Reading the interface between a nanobody and a molybdate-binding protein

The starting design is a 124-residue nanobody (VHH) that lies with all three CDR loops against its target, the substrate-binding protein of a molybdate ABC transporter from Thalassotalea. Every structure and outcome here comes from computer prediction, with nothing measured.

Target sequence: MVKTFFPVLLTCATLLLSATTKAEQSLKIGVSANFTEPLKQLVDTYNEKFEPDIDVKLSVAATGVLYQQVRHGAPFDMVFAADIKRPQLIEEEGLALENSRFTYATGQLALWSTTRDQVALDDLTPYQGRIAIAAPHLAPYGKASKEALLSLDLWRKFHDKVITGNNISQTYQQTRTGAVDFGIISYSQFLLSDTGSGVLIDSQLHEPIEQQMLILKSTLNEDLARKFQQFILSDSSQELIISMGYADTRKTGHEQQ

Starting nanobody sequence: QVQLQQSGGGLVQAGGSLRLSCAASGRTFLIPAMGWFRQAPGKEREFVGGIKILSGSITYADSVRGRFTISRDDAKATVYLQMNSLKPEDTAVYYCATETRGRNVNIASSYDIWGQGTQVTVSS

In silico complex, binder last:
């Protein structure tokens, strides 16, 4: 009666052992500098909610640099870019999995100072010193910074007075050290900072910083990458992203009235 | 929408202590900073202290530094003001507020949403 089940249980145990020897789950992610700390918190939240834990290896750079790395065969599973342009190029060049490109966040800018007790945008009008921004041609946050200065009629004044960082993290450090009185950083960086004073830059002063993610065609971890992508798009993750200084674009104008 | 509900306050002898609470409800993930302000009769509303939610950075007005402490309970979306060594000049209506524009935490005009106010009276 019991003897016929033991051979089947051994066969099932062998198959289950084969299933249980599946490697621990890992993802290699190229991430734009502005989203590095937010993504770390999202990974921590994922690992609190789901089993097995994921081990995420981050490569941090400006979006333009991430794009070049992808074109040259960087072994990422996913890319979290700071614009639409480079994810579209990756997709058009056949390097992305089908139906994997999504907007995950909308970025915001802040004017920031560690040498002033209070900051307002109007402080730039009498200011004669240099300002820090990320490089417009490499970093979408740098492009948006230039756009904001153009909208304020301040680019002519500052175009030869900028100190450029290779990414928004370098811009943060240039401003934090007091090398300039003002830097334009991400609003997320301002909210995470424990020093300095700042002000949110009105989103109408620049084109939207719409940030897109995608999964690379070369991934060996498609199921995990798609699961993580769905977690990023979930309501709870989107609320966490917003709490970390990204724009709430899920609302219509009716909710604001 | 975010709403703020205050509690605590009351009458206390000089040297005593009180704890004020400010509970946020609604879309609390929108709150980047919380501030405490006070207004004595016939005076302008003045800054007491504020906290940036994400960084945890806390700023106090000079008049209360060392005597007042801001703390929080994230699970309850509540910020507290612990007031120790109270003096008669601390007598005021105390307000909590949320700052929504990423401005300096010590400026009242940066705050969009205000609690209803809580009376604190310190007798000599």
């Amino acid at each position: 009666m019991v003897k016929t089940f033991f051979p089947v249980l051994l066969t099932c145990a062998t198959l289950l052992l084969s299933a249980t020897t599946k490697a621990e789950q890992s993802l290699k992610i190229g991430v734009s500098a502005n989203f590095t700390e937010p993504l770390k918190q999202l990974v921590d939240t994922y690992n609190e909610k789901f089993e097995p834990d994921i081990d995420v290896k981050l490569s941090v750079a400006a979006t333009g640099v991430l794009y070049q790395q992808v074109r040259h065969g960087a072994p990422f599973d996913m890319v979290f870019a700071a614009d639409i342009k480079r994810p579209q190029l990756i997709e058009e060049e056949g390097l992305a999995l089908e139906n994997s490109r999504f907007t995950y966040a909308t970025g915001q800018l802040a004017l920031w100072s560690t040498t002033r007790d209070q900051v307002a945008l109007d402080d730039l009008t009498p200011y004669q010193g240099r300002i820090a921004i990320a490089a417009p041609h490499l970093a979408p946050y740098g492009k948006a910074s230039k756009e904001a200065l153009l909208s304020l009629d301040l680019w002519r004044k500052f175009h030869d007075k900028v100190i450029t960082g290779n990414n928004i993290s370098q811009t943060y450090q240039q401003t934090r050290t007091g090398a300039v009185d003002f830097g334009i950083i991400s609003y997320s960086q301002f909210l995470l900072s424990d020093t300095g004073s700042g002000v949110l830059i009105d989103s109408q002063l620049h084109e939207p910083i719409e940030q897109q993610m995608l999964i690379l065609k070369s991934t060996l971890n498609e199921d995990l990458a798609r699961k993580f992508q769905q977690f990023i798009l979930s309501d709870s993750s989107q609320e966490l992203i917003i709490s970390m200084g990204y724009a709430d674009t899920r609302k219509t104008g009716h909710e604001q009235q | 929408q975010v709403q703020l509900q205050q509690s605590g306050g009351g009458l206390v002898q000089a040297g005593g202590s009180l704890r004020l609470s400010c509970a946020a409800s609604g879309r609390t993930f929108l709150i980047p900073a919380m501030g405490w302000f006070r207004q004595a009769p016939g005076k302008e509303r003045e800054f007491v202290g504020g906290i940036k939610i994400l960084s945890g950075s806390i700023t106090y007005a000079d008049s209360v530094r060392g005597r007042f402490t801001i703390s929080r309970d994230d699970a309850k979306a509540t910020v507290y003001l612990q007031m120790n060594s109270l003096k008669p000049e601390d007598t005021a209506v105390y307000y909590c507020a949320t700052e929504t524009r990423g401005r300096n935490v010590n400026i009242a005009s940066s705050y969009d949403i205000w609690g209803q106010g809580t009376q604190v009276t310190v007798s000599s």

Residues are numbered sequentially along each chain, without an antibody numbering scheme. CDR1 meets target Glu239, Ile242 and Asp248 and also reaches Leu191. CDR2 covers the target's stretch from Phe190 to Asp194, with binder Leu54 resting on the helical residues Leu191, Leu192 and Met244. CDR3 runs along target Val199 and Gln118. All substitutions are in the binder, and each mutant is made from and compared with the working design, meaning the best so far.

What does K52S do? Lys52 in CDR2 hydrogen-bonds to the backbone of target Phe190 and Ser193.

Result: The mutant scores far below the working design and cannot be placed reliably on the target. Serine is probably too short to reach the backbone groups that lysine's amine engages.

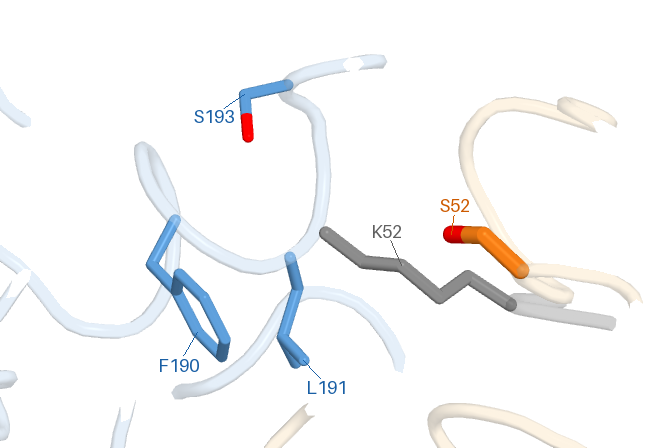
K52S beside target Phe190, Leu191 and Ser193, with the old side chain gray, the new one orange and target residues blue. Only one of the repeated predictions is pictured each time, with dashes for its possible hydrogen bonds; the discussion ignores those that don't recur across predictions.

How does G102K/R103E fare? In CDR3, Gly102 forms a backbone-to-backbone hydrogen bond with target Val199, and Arg103 leans on the same residue.

Result: Predicted binding is much weaker, with no dependable model of the complex. Adding a charge near a largely nonpolar surface and reversing the next one could each be costly, but their effects cannot be separated.

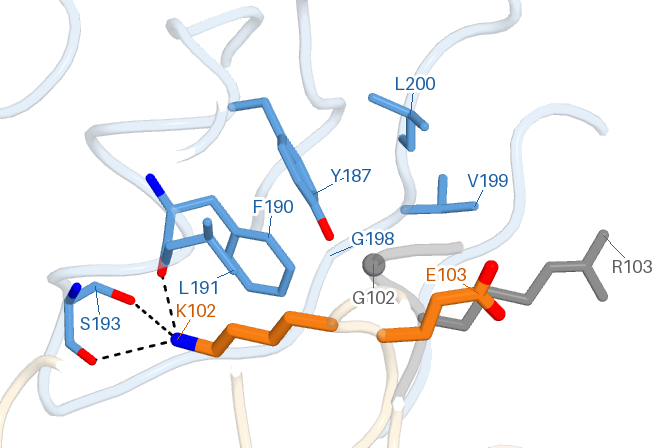
G102K/R103E with target Tyr187, Phe190, Leu191 and Gly198 to Leu200.

What follows from R27W/N104T? Arg27 in CDR1 forms a salt bridge with target Asp248, close to the like-charged Arg250. Asn104 in CDR3 contacts target Gln118.

Result: The pair is predicted to be strongly deleterious, and the binder's position becomes uncertain. Tryptophan cannot form the salt bridge, a plausible cause, though threonine may contribute.

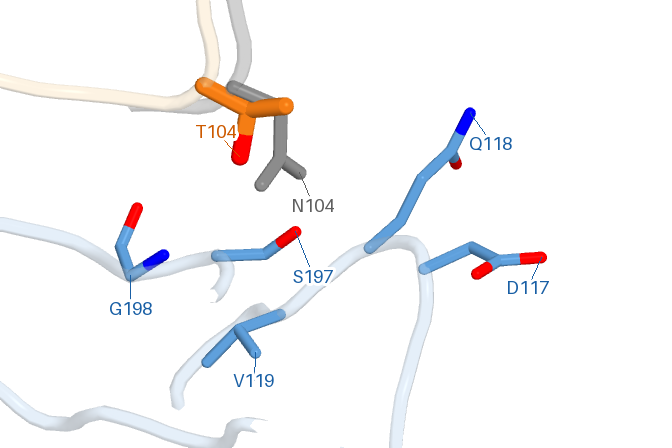
N104T, laid onto the earlier design's pose, near target Asp117, Gln118 and Val119.

What about N104Q? It lengthens by one carbon the amide side chain that touches target Gln118.

Result: This mutant scores below the working design. Gln104 keeps that contact and hydrogen-bonds to the backbone of target Val119, while binder Lys52 gains a bond to Ser193. The added bonds do not explain the decline.

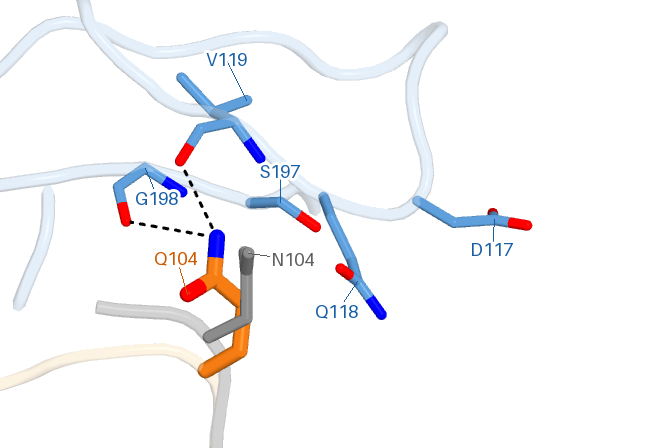
N104Q near target Asp117, Gln118, Val119 and Ser197.

How does R27K/L30V compare? Arg27 pairs with target Asp248, and its CDR1 neighbor Leu30 only grazes Ile242 and Asp248.

Result: Predicted binding is far weaker, and no trustworthy arrangement emerges. Lysine keeps the charge, so arginine's reach and forked hydrogen-bonding group may matter, but the valine could also be responsible.

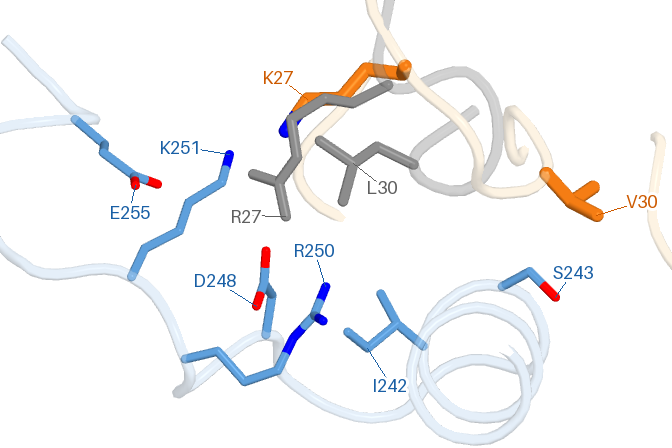
R27K/L30V, laid onto the earlier design's pose, near target Ile242, Asp248 and Arg250.

What is the effect of F29Y? Phe29 in CDR1 lies against target Glu239 and Ile242, both in a helix.

Result: The substitution is predicted to be neutral and is not kept. Tyr29 makes the same contacts, suggesting that the ring does the work and the hydroxyl adds little. Elsewhere, binder Arg27 no longer crowds target Arg250, and binder Ser55 loses a bond to the Ser193 backbone.

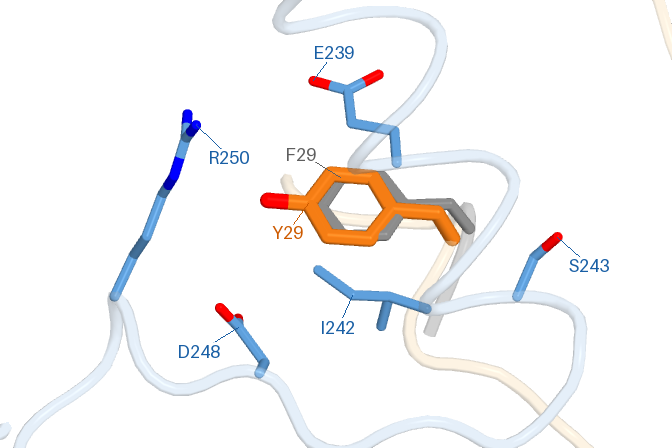
F29Y beside target Glu239, Ile242 and Ser243.

What happens with G102F/R103W? Two aromatic residues replace the glycine and arginine that meet target Val199.

Result: The mutant scores about level with the working design, which stays. Phe102 nestles against target Tyr187, Phe190 and Leu191, and its backbone bonds to Tyr187 in place of Val199. Trp103 still touches Val199, and binder Arg101 now rests on Leu200. This nonpolar patch apparently accommodates rings, though with no net gain.

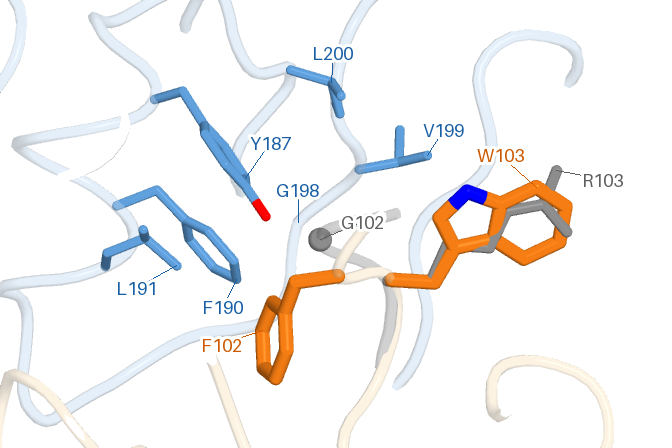
G102F/R103W among target Tyr187, Phe190, Leu191, Val199 and Leu200.

How does R27G turn out? It removes the side chain that pairs with target Asp248.

Result: On its own, this substitution is predicted to be severely deleterious, leaving no reliable binding geometry. It isolates the importance of Arg27, and losing the salt bridge is the likeliest reason, although glycine may also loosen the loop.

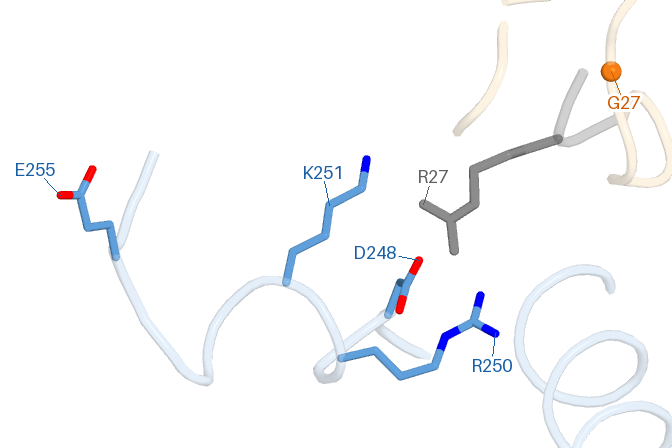
R27G near target Asp248, Arg250, Lys251 and Glu255.

What does S57K/I107L bring? Ser57 in CDR2 touches target Asp194, and Ile107 in CDR3 touches Gln118, both in target loops.

Result: Predicted binding is essentially unchanged, and the pair is not adopted. Both new residues keep the old partners. Either each substitution matters little or their effects cancel.

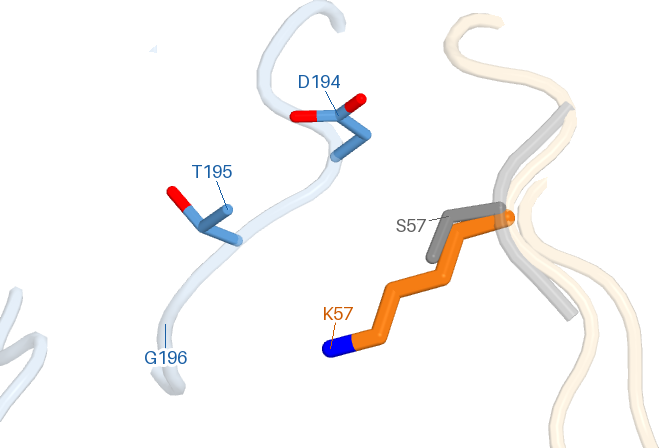
S57K near target Asp194, Thr195 and Gly196.

Where does G102Q land? Gly102 has no side chain and meets target Val199 through its backbone.

Result: It scores below the working design. Gln102 contacts target Phe190 and Leu191, and its backbone bonds to Tyr187. Binder Ser55 gains contact with Asp194, while Asn104 leaves Gln118. A polar amide may suit this greasy patch less well than the phenylalanine tried alongside Trp103.

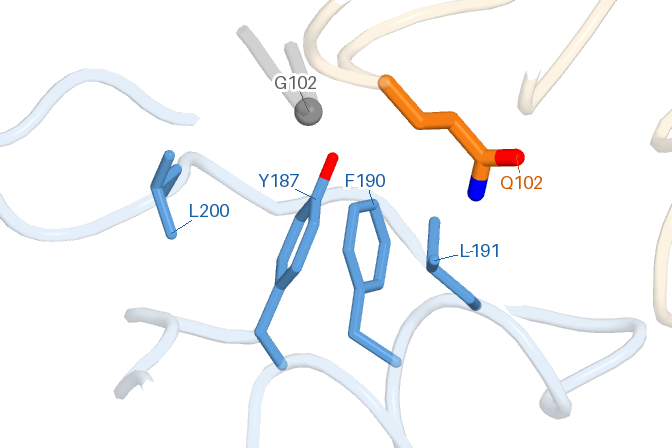
G102Q beside target Tyr187, Phe190, Leu191 and Leu200.

What does S57K do alone? Again it replaces the serine touching target Asp194, this time with Ile107 retained.

Result: Predicted binding is stronger, and this mutant becomes the working design. Lys57 lies against Asp194 and hydrogen-bonds to its backbone, while binder Asn104 shifts from Gln118 to Ser197. A long, positive side chain plausibly suits this acidic loop position, although no salt bridge is modelled. The comparison suggests that I107L offset the benefit earlier.

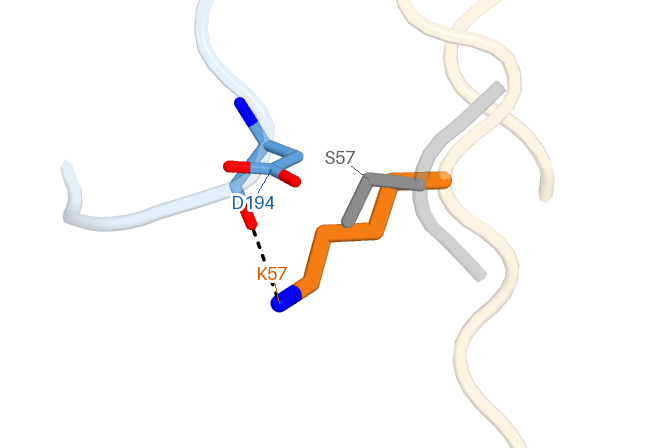
S57K next to target Asp194.

What comes of S55T/R101V? Ser55 in CDR2 makes a backbone-to-backbone bond with target Leu191 and touches Leu192. Arg101 in CDR3 only brushes Val199 and Leu200.

Result: The pair is predicted to be beneficial and joins S57K in the working design. Thr55 contacts target Leu192 and Asp194 and hydrogen-bonds to the latter, replacing the bond to Leu191. Val101 sits against Tyr187 and Leu200, and the backbone of binder Gly102 now bonds to Tyr187. Binder Pro32 and Lys52 draw back from Leu191, and Lys52 loses its bond to Phe190. The new polar bond and the better nonpolar fit could each help, and neither substitution can take sole credit.

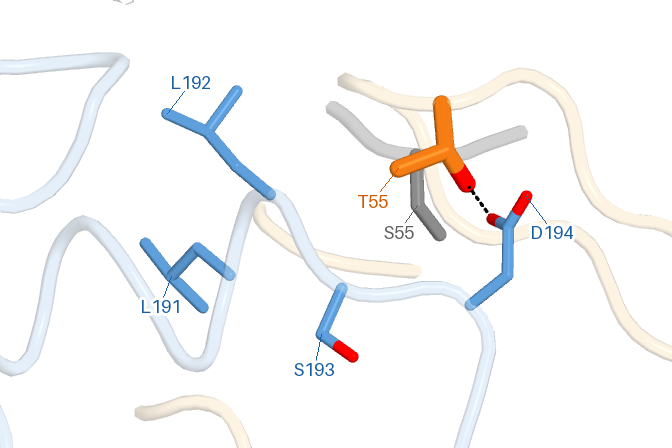
S55T beside target Leu191, Leu192, Ser193 and Asp194.

How does G102P perform? In the current working design, the backbone of Gly102 hydrogen-bonds to target Tyr187.

Result: The mutant scores far lower. Pro102 touches target Tyr187, Phe190 and Leu191, but the hydrogen bond is gone. Proline lacks a backbone NH and restricts the loop's shape, which probably outweighs the added nonpolar contact.

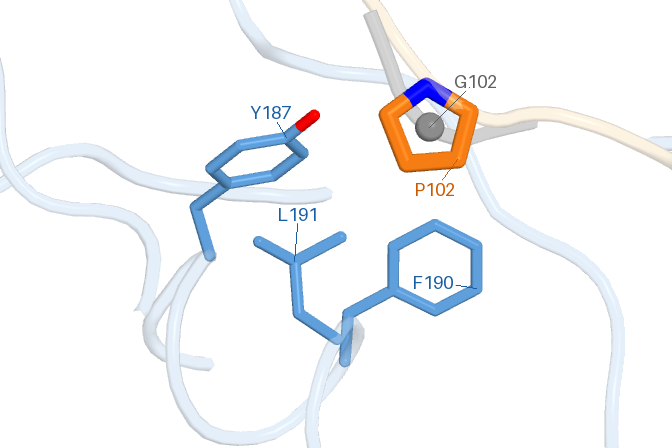
G102P against target Tyr187, Phe190 and Leu191.

What is the effect of V105A? Val105 in CDR3 has no consistent contact with the target.

Result: It is predicted to be neutral, so valine stays. Ala105 also makes no lasting contact, which likely explains the tolerance. Its neighbors rearrange without net gain: binder Arg103 bonds backbone-to-backbone with target Gly198, Asn104 touches Phe190 and bonds to the Gly196 backbone, and Ile107 leaves Gln118.

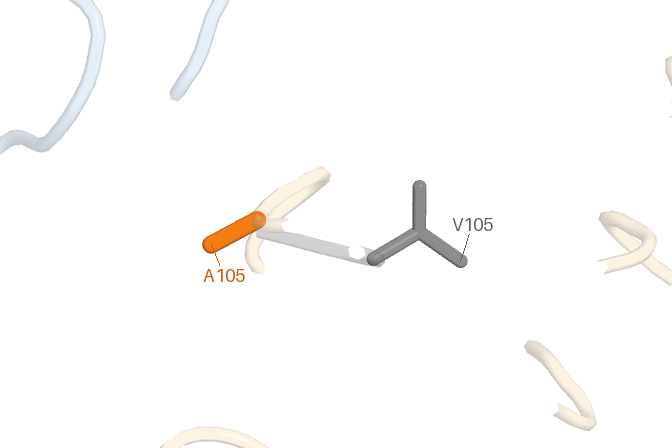
V105A, with no target residue close enough to be drawn.

What does P32V do? Pro32 in CDR1 now makes only glancing contact with target Leu191.

Result: The mutant scores above the working design and replaces it. Val32 sits firmly against Leu191, so its branched, nonpolar side chain probably restores the packing that had slackened there.

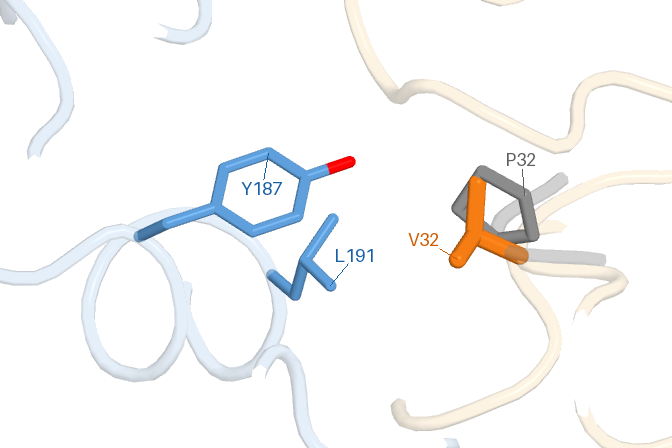
P32V near target Tyr187 and Leu191.

The best design overall carries P32V/S55T/S57K/R101V. Its predicted binding is far stronger than that of the starting design, and its interface is modelled with confidence.

Final nanobody sequence: QVQLQQSGGGLVQAGGSLRLSCAASGRTFLIVAMGWFRQAPGKEREFVGGIKILTGKITYADSVRGRFTISRDDAKATVYLQMNSLKPEDTAVYYCATETVGRNVNIASSYDIWGQGTQVTVSS

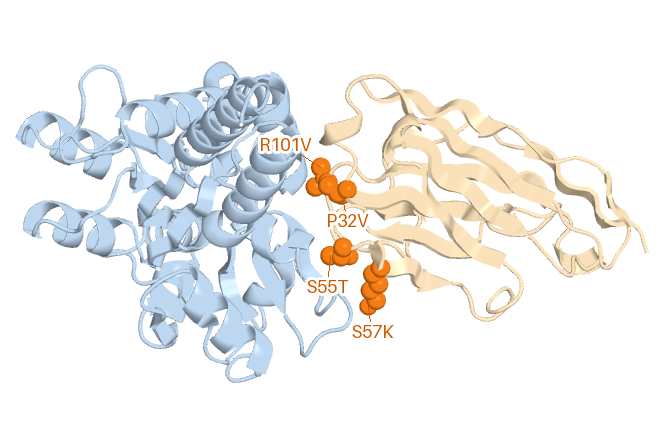
The whole final complex, with the target pale blue, the binder pale orange and the side chains that differ from the start as orange spheres.

On this target, the predictions favor nonpolar contacts at the center with polar anchors around them. Binder Val32 and Leu54 cover target Leu191, with Leu54 extending to Leu192, Ser243 and Met244, and Val101 meets Leu200. An aromatic ring at binder position 29, phenylalanine or tyrosine, suits target Glu239 and Ile242. Arg27 supplies the salt bridge to target Asp248, while Lys57 and Thr55 hydrogen-bond to Asp194, though threonine and Val101 are supported only as a pair. Binder position 102 favors a backbone free to bond with target Tyr187, as glycine's is, and Ile107 is worth keeping against Gln118.

The predictions argue against replacing Arg27, against proline or glutamine at 102, against the Lys102 and Glu103 combination, and against glutamine at 104. Shortening Lys52 to serine is very costly in the starting design, although that lysine is not among the final design's main contacts. Extra contacts alone are a poor guide, since several mutants gain them without any improvement in predicted binding.